The target is prophage pi2 protein 36, or possibly one domain of it.

Target sequence: MMWDEEITLLTPDGYDEDSLGQQIPKTKKNIVLGYEKPMNRAEFYQAGQSGIEVTHTLVIHPFEYNNEQTLLYQGLLLTVVRHYKTSNEELELVCRLKVGDSNGQ

Starting nanobody, numbered sequentially along the chain: EVQLQASGGGLVQAGGSLRLSCAASRSISSLIYLGWYRQAPGKQRELVASILGDDYIYYPDSVKGRFAISRDNAENTVYLQMNSLKPEDTAVYYCNTVTGSLDSFWGQGTQVTVSS

The two are predicted to dock like this:
């Protein structure tokens, strides 16, 4: 198994101030290596029943995870729907496309 | 709280070009993520271009070399230049932005139709 996919874990990290004194939200980035796993049929079926559209299953090392709810993978911002520690070395992140509060407006 | 207005879609023959614009209601220089997505009927919404921060740009293989994302901070506008268009590029195109606090906002879509 090759652990060579770049995954950027994201967390809000307070604010900076610009030259005009305006607050600019900051984001903490934790870049880790992992891999993508095919979504199994049980997870796909469960997601469909709950109305959650799962798009990706990613695997990272457990010690690198700090309960981030957002990540970047291959240009996509994804929400972590669930995570499972499957071994001492592997933590699965089940993800969907990140949605927002404003639907189309 | 960010309003996005996408425009520039239309009907074009295969091999042609279009430039999409996405105007934001506030400064895009403070946004950490700018993205273009598309959705064809019966398909999931898919990424076609994104910028994280100032300069980390990603394109999927299906559009790499044909599409170019850019930003104009003075005009608060994100662009998607689409060249060498194919019928498979037919879709509604949406822009997306994410703030530093990780709030995500989507614009209304603009239809792109590529005829053979």
């Amino acid at each position: 198994m090759m652990w060579d996919e770049e995954i950027t874990l994201l967390t809000p990290d307070g604010y900076d101030e610009d030259s005009l004194g305006q607050q600019i939200p900051k984001t903490k980035k934790n870049i880790v290596l992992g891999y993508e796993k095919p979504m199994n049929r049980a997870e796909f079926y469960q997601a469909g029943q709950s109305g959650i559209e799962v798009t990706h299953t990613l695997v990272i090392h457990p010690f690198e995870y700090n309960n981030e709810q957002t990540l970047l993978y291959q240009g996509l911002l994804l929400t972590v729907v669930r995570h499972y520690k499957t071994s001492n070395e592997e933590l699965e992140l089940v993800c969907r496309l990140k949605v927002g509060d404003s639907n189309g407006q | 709280e960010v309003q996005l207005q996408a425009s520039g879609g239309g009907l074009v023959q295969a091999g042609g070009s279009l430039r999409l614009s996405c105007a934001a209601s506030r400064s895009i220089s403070s946004l950490i993520y700018l993205g273009w997505y598309r959705q064809a009927p019966g398909k999931q919404r898919e990424l076609v271009a994104s910028i994280l921060g100032d300069d980390y740009i990603y394109y999927p293989d299906s559009v790499k070399g044909r599409f170019a994302i850019s930003r104009d901070n003075a005009e608060n506008t994100v662009y998607l230049q689409m060249n060498s268009l194919k019928p498979e590029d037919t879709a509604v195109y949406y822009c997306n932005t994410v703030t530093g606090s990780l709030d995500s906002f989507w614009g209304q879509g603009t239809q792109v139709t590529v005829s053979s």

All structures and binding effects described here are computed predictions rather than experimental measurements.

## Round 1: Tyr58 and Ser101

The binder's Tyr58 to Lys is paired with Ser101 to Gly. Tyr58, in CDR2, rests against the target's Gln74 and Gly75, while Ser101, in CDR3, grazes its Pro12 and Pro25. The pair likely makes a looser binder than the starting design, which remains the current lead. Lys58 keeps the same partners and Gly101 stays peripheral, but the binder's Tyr56 loses contact with the target. A flexible lysine may cover this surface less well than a ring, although either substitution could be responsible.

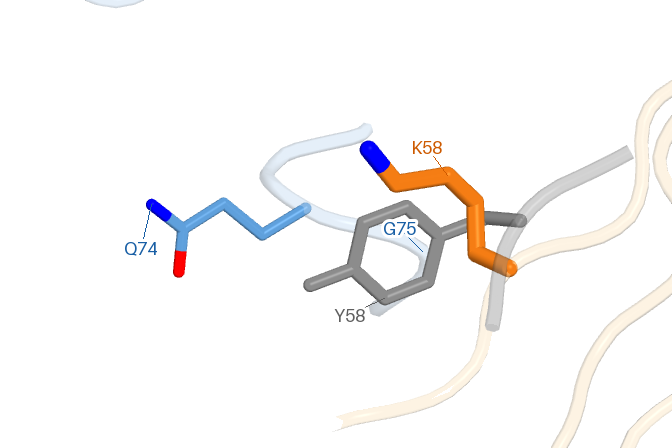
Tyr58 to Lys beside Gln74 and Gly75, with the old side chain gray, the new one orange and target residues blue. Only one of the repeated predictions is pictured each time, with dashes for its possible hydrogen bonds; the description keeps to bonds found in a majority of the models.

## Round 2: Tyr33 and Val98

Tyr33 to Glu accompanies Val98 to Phe. Tyr33, in CDR1, lies against the target's Leu72, Gly75 and Leu77 and hydrogen-bonds to the Gly75 backbone; Val98, in CDR3, also touches Leu77. The predicted effect on binding is strongly unfavorable, and both are discarded. No reliable pose emerges. Placing a charge among leucines and crowding the patch with phenylalanine are both plausible causes.

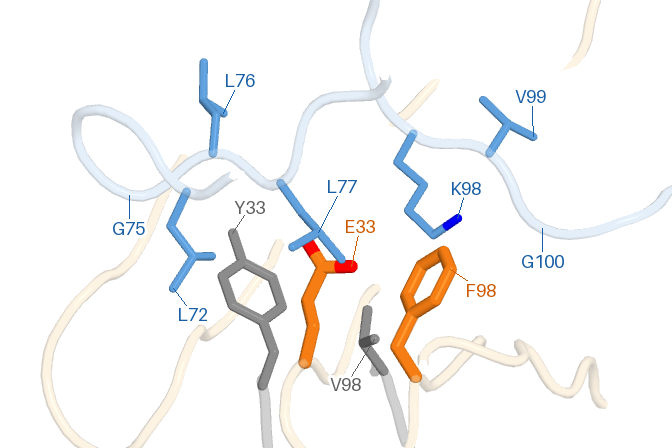
Tyr33 to Glu and Val98 to Phe near target Leu72, Gly75 and Leu77.

## Round 3: Phe105

Phe105 to Val shrinks a CDR3 residue that only brushes the target's Ser102. This is predicted to weaken binding, so phenylalanine stays. Val105 has no stable target contact, but so marginal an interaction hardly explains the result.

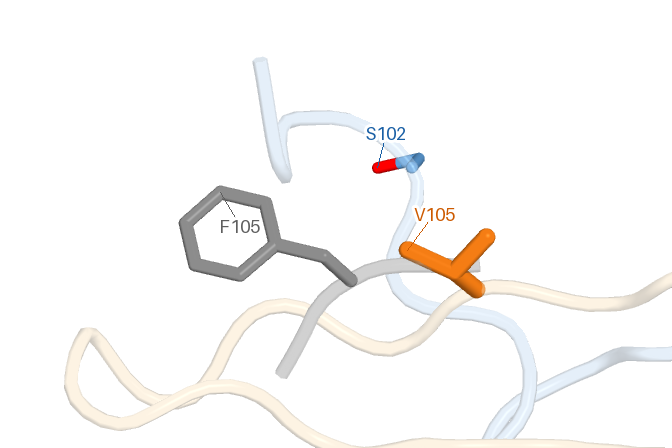
Phe105 to Val near target Ser102.

## Round 4: Leu52 and Val98

Leu52 to Ile comes with Val98 to Ile. Leu52, in CDR2, contacts the target's Lys29 and Leu72, and Val98 its Leu77. The pair compromises predicted affinity and is dropped. The binder shifts: Ile52 meets the target's Leu72 and Leu76, Ile98 meets its Lys98, and the hydrogen bond from the binder's Tyr33 disappears. Since both substitutions preserve hydrophobicity, shape is the likelier problem.

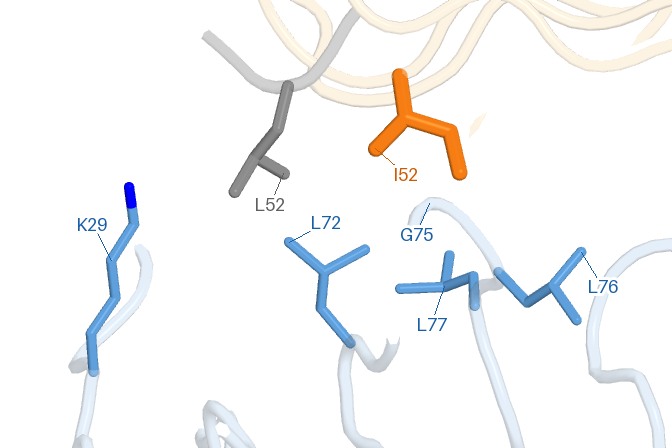
Leu52 to Ile among target Lys29, Leu72 and Leu76.

## Round 5: Ser104

Ser104 to Asn enlarges a CDR3 residue lying against the target's Lys98. The variant is expected to bind more loosely than the current lead and is set aside. Asn104 hydrogen-bonds to the backbone of that lysine and reaches the target's Val99, but the binder's Tyr37 parts from target Leu97. The new polar contact may not repay the lost hydrophobic packing.

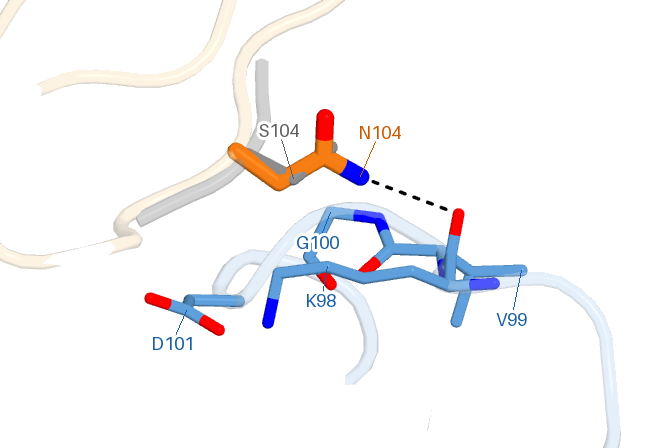
Ser104 to Asn beside target Lys98 and Val99.

## Round 6: Tyr58

Tyr58 to Gly removes the side chain covering the target's Gln74 and Gly75. Its computed effect is unfavorable, and tyrosine is retained. Gly58 makes no lasting contact, and the binder's Tyr56 again disengages, suggesting that the ring both covers the target and steadies its neighbor.

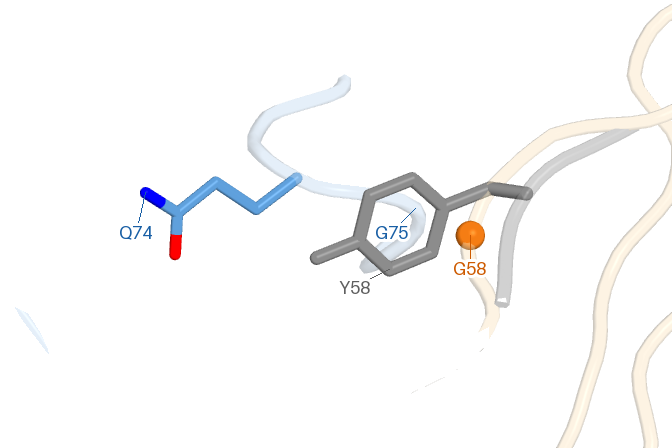
Tyr58 to Gly beside target Gln74 and Gly75.

## Round 7: Tyr58

Tyr58 to His sets a smaller ring against the target's Gln74 and Gly75. This leaves predicted binding about as it is, and the current lead stands. His58 preserves the packing and adds a hydrogen bond to the Gln74 backbone. A flat ring apparently suffices, with little gained from the extra bond.

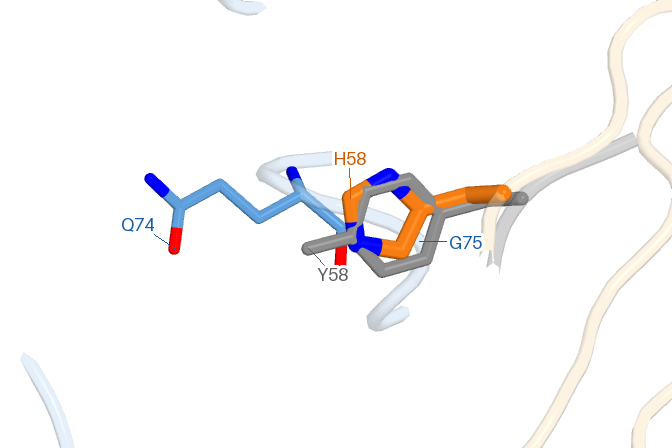
Tyr58 to His beside target Gln74 and Gly75.

## Round 8: Leu102

Leu102 to Val shortens a CDR3 side chain nestled among the target's Leu10, Thr11, Pro12, Thr27 and Thr70; its backbone also hydrogen-bonds to target Lys98. The substitution lowers modelled affinity and is not kept. The pose moves, and Val102 retains the backbone bond but packs only against Lys98. Valine is probably too short to fill the pocket.

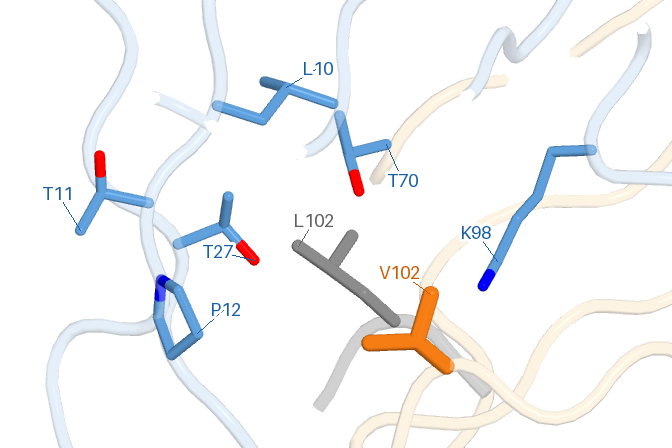
Leu102 to Val with target Leu10, Pro12, Thr27, Thr70 and Lys98.

## Round 9: Tyr58

Tyr58 to Phe strips the hydroxyl from the ring lying on the target's Gln74 and Gly75. The binder is likely neither tighter nor looser, so the current lead is unchanged. Phe58 keeps the same partners. Alongside the histidine, lysine and glycine variants, this points to the aromatic ring as the useful feature.

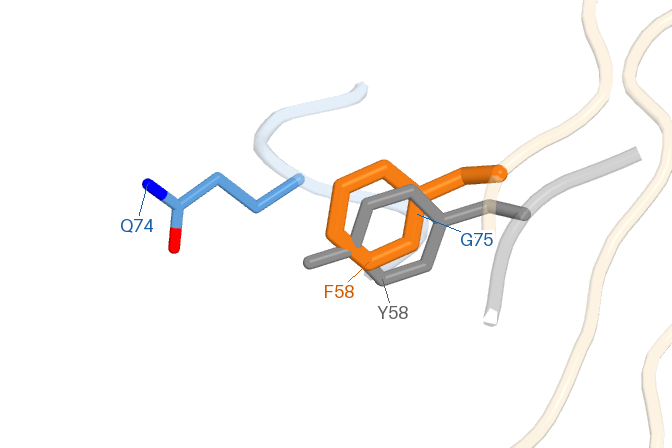
Tyr58 to Phe beside target Gln74 and Gly75.

## Round 10: Ser50 and Leu102

Ser50 to Gly is combined with Leu102 to Ala. Ser50, in CDR2, hydrogen-bonds to the target's Gly75 backbone, and Leu102 fills the pocket by its Leu10 and Pro12. The predicted effect is severely unfavorable, and neither is adopted. The complex cannot be modelled with confidence. Emptying the pocket is a likely contributor, given the valine result, but the missing serine hydroxyl may also matter.

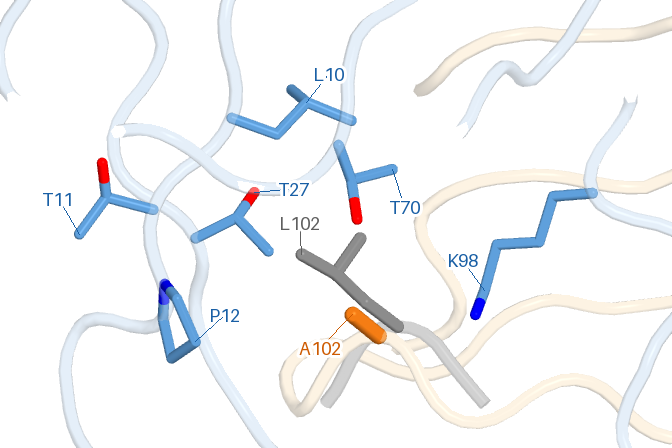
Leu102 to Ala with target Leu10, Pro12, Thr27 and Thr70.

## Round 11: Tyr33 and Tyr56

Tyr33 to Phe is joined by Tyr56 to Asp. Both tyrosines touch the target's Leu72; Tyr33 hydrogen-bonds to its Gly75 backbone and Tyr56, in CDR2, to its Glu6. Together the substitutions weaken computed binding, and the current lead stays. Phe33 still meets the target's Leu72 and Leu77 but cannot make the hydrogen bond, while Asp56 has no steady partner. Either loss could account for the decline.

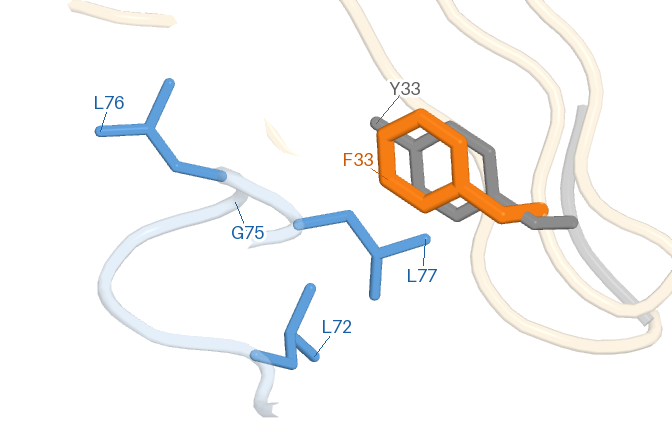
Tyr33 to Phe near target Leu72, Gly75 and Leu77.

## Round 12: Gly100

Gly100 to Tyr adds a side chain where the CDR3 backbone hydrogen-bonds to the target's Thr27. The substitution boosts predicted affinity, and this variant becomes the current lead. Tyr100 keeps the backbone bond and packs against the target's Pro25. Aromatic rings pair well with proline, and the newly buried surface probably explains the gain, which comes even though the binder's Gln44 loses its hydrogen bond to target Glu53.

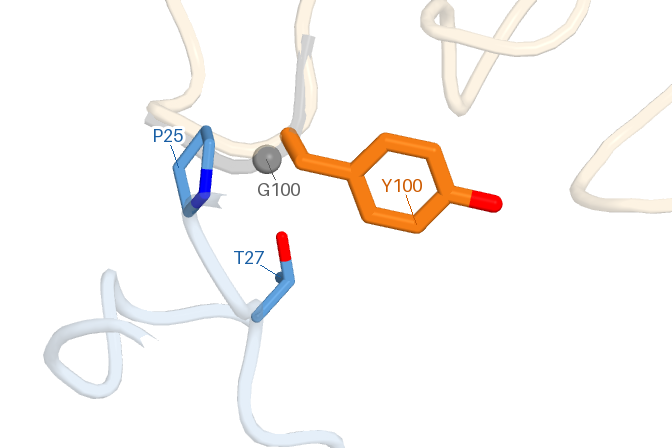
Gly100 to Tyr beside target Pro25 and Thr27.

## Round 13: Tyr56 and Asp103

Tyr56 to Asp is paired with Asp103 to Arg. Tyr56 contacts the target's Glu6 and Leu72, whereas Asp103, in CDR3, has no regular partner. The pair likely makes a tighter binder, and both enter the current lead. Asp56 only skims Leu72, but Arg103 lies against the target's Asp101, which also gains a hydrogen bond from the binder's Ser104 backbone. Replacing a negative charge with a positive one near that aspartate plausibly helps, although no variant isolates it. Tyr56 appears dispensable here, casting suspicion on Phe33 in round 11.

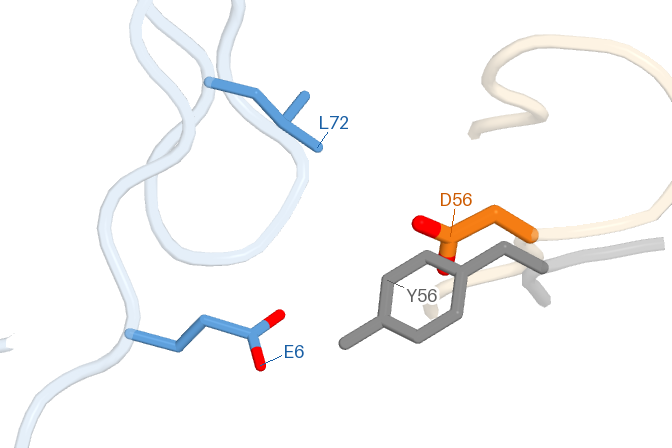
Tyr56 to Asp near target Glu6 and Leu72.

## Round 14: Val98

Val98 to Glu introduces a charge beside the target's Leu77. The predicted effect is essentially null, and valine stays. Glu98 still touches Leu77 and forms a salt bridge with the target's Lys98, while the binder's Arg103 forms one with target Asp101. However, the binder's Leu102 loses contact with target Thr70. Poorer packing and the cost of desolvating the charge may cancel the electrostatic gains.

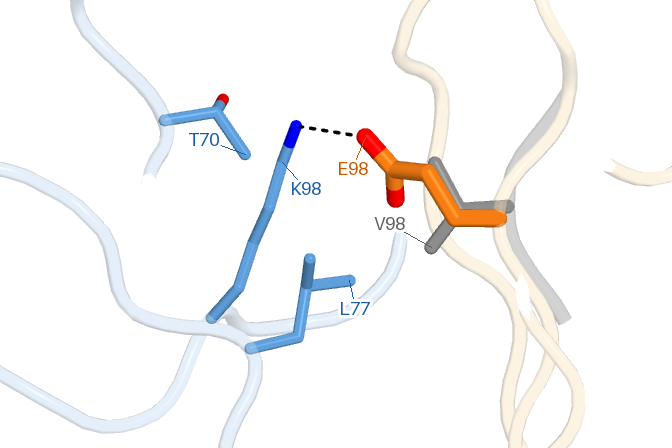
Val98 to Glu with target Thr70, Leu77 and Lys98.

## Round 15: Leu102

Leu102 to Gln puts a polar amide in the pocket formed by the target's Leu10, Thr11, Pro12, Thr27 and Thr70. This sharply compromises predicted affinity and is rejected. Gln102 engages only Thr70, to which it hydrogen-bonds, and in the shifted pose the binder's Tyr100 loses its backbone bond to Thr27. The pocket seems to need hydrophobicity as well as reach.

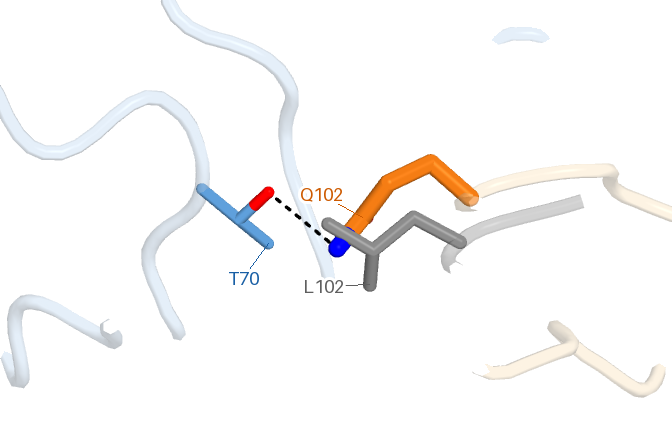
Leu102 to Gln beside target Thr70, with the old binder laid onto the new pose.

## Round 16: Tyr33 and Ser50

Tyr33 to Phe and Ser50 to Ala each remove a hydroxyl bonded to the target's Gly75 backbone. The pair likely makes a far looser binder, so the current lead is retained. No dependable pose is found. The individual costs are unresolved, but these hydrogen bonds may jointly hold the binder in register on the target loop.

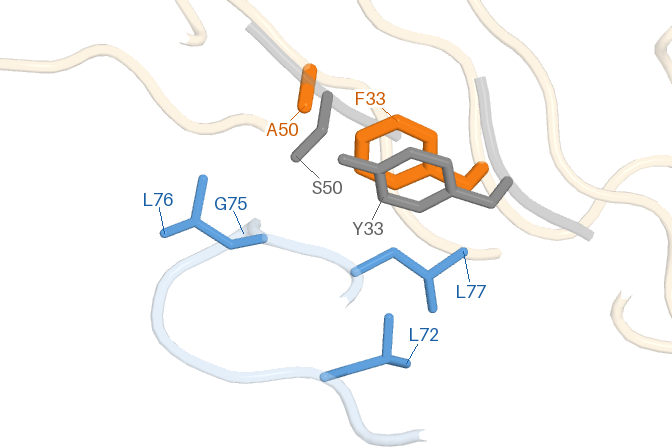
Tyr33 to Phe and Ser50 to Ala around target Leu72, Gly75 and Leu77.

## Round 17: Ile32 and Leu52

Ile32 to Leu accompanies Leu52 to Phe. In the current lead, Ile32 of CDR1 rests on the target's Thr27, and Leu52 on its Leu72. The computed effect is favorable, and both are carried forward. Leu32 only grazes the target's Thr27 and Lys29, while Phe52 spans its Leu10, Lys29 and Leu72. The broad ring may cover this largely nonpolar patch more fully than leucine or isoleucine, though its contribution is not tested alone.

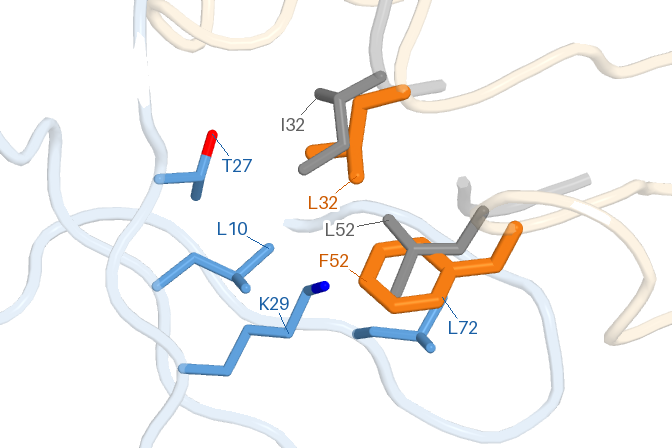
Leu52 to Phe and Ile32 to Leu with target Leu10, Thr27, Lys29 and Leu72.

## Round 18: Ser30 and Asp54

Ser30 to Thr, in CDR1, and Asp54 to Glu, in CDR2, alter residues without persistent target contacts. Predicted binding stays about the same, and neither is retained. The new residues also remain clear of the target, which probably explains why these conservative changes matter so little.

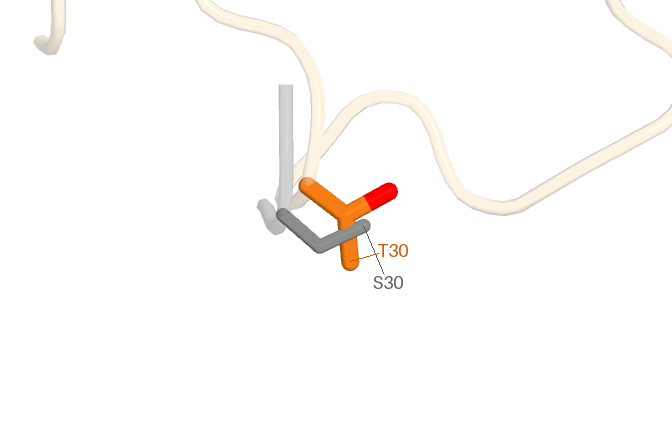
Ser30 to Thr, with no target residue close enough to draw.

## Round 19: Ser50

Ser50 to Gln lengthens the side chain that hydrogen-bonds to the target's Gly75 backbone. The substitution greatly reduces predicted affinity, and serine stays. No trustworthy pose results. Glutamine can donate hydrogen bonds but is probably too long for this space; with the glycine and alanine pairings, this suggests a need for a small hydroxyl-bearing residue.

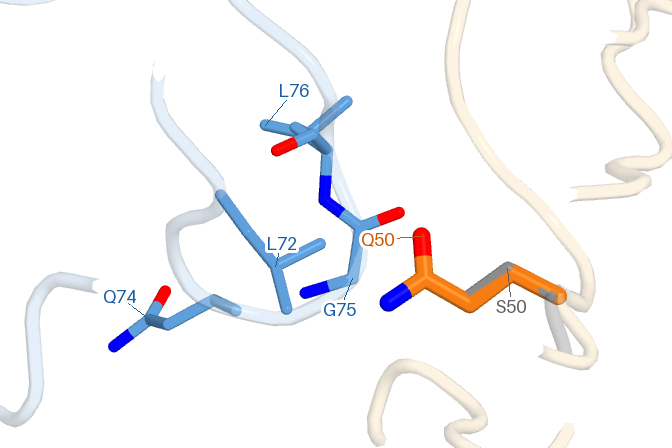
Ser50 to Gln near target Gln74, Gly75 and Leu76, with the variant laid onto the earlier design's pose.

## What the target asks of a binder

The best design is that of round 17, combining Ile32 to Leu, Leu52 to Phe, Tyr56 to Asp, Gly100 to Tyr and Asp103 to Arg. It is predicted to bind far better than the starting nanobody, with a confidently modelled interface.

Final sequence: EVQLQASGGGLVQAGGSLRLSCAASRSISSLLYLGWYRQAPGKQRELVASIFGDDDIYYPDSVKGRFAISRDNAENTVYLQMNSLKPEDTAVYYCNTVTYSLRSFWGQGTQVTVSS

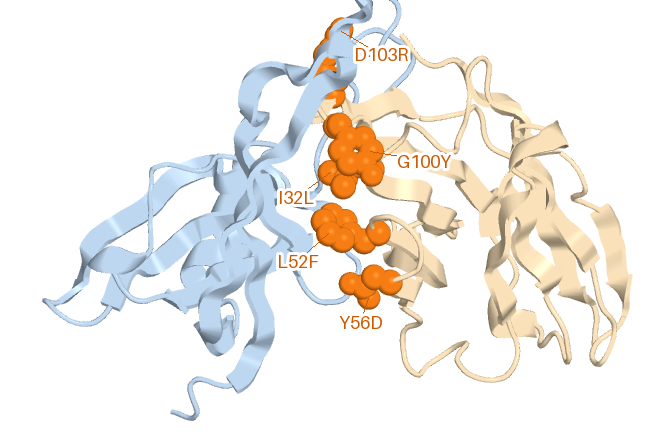
The final complex, with the target pale blue, the binder pale orange and side chains that differ from the start as orange spheres.

The predictions favor a binder anchored by Leu102 in the target's pocket around Leu10 and Pro12, and by the Tyr33 and Ser50 hydroxyls on the target's Gly75 backbone. Around these anchors they favor aromatic rings: Tyr100 on target Pro25, tyrosine, phenylalanine or histidine at binder position 58 over target Gln74 and Gly75, and probably Phe52 across target Leu10, Lys29 and Leu72. Arg103 appears to suit the target's Asp101. The framework residues Tyr37, Leu47 and Trp106, never varied, cover the target's Leu76 and Leu97.

The predictions disfavor a shorter or polar residue at binder position 102, a long one at 50, loss of the hydroxyls at 33 and 50, and removal of the rings at 58 or 105. They also favor leaving serine at 104. On this target, an added hydrogen bond or salt bridge brings little predicted benefit when existing hydrophobic packing is given up for it.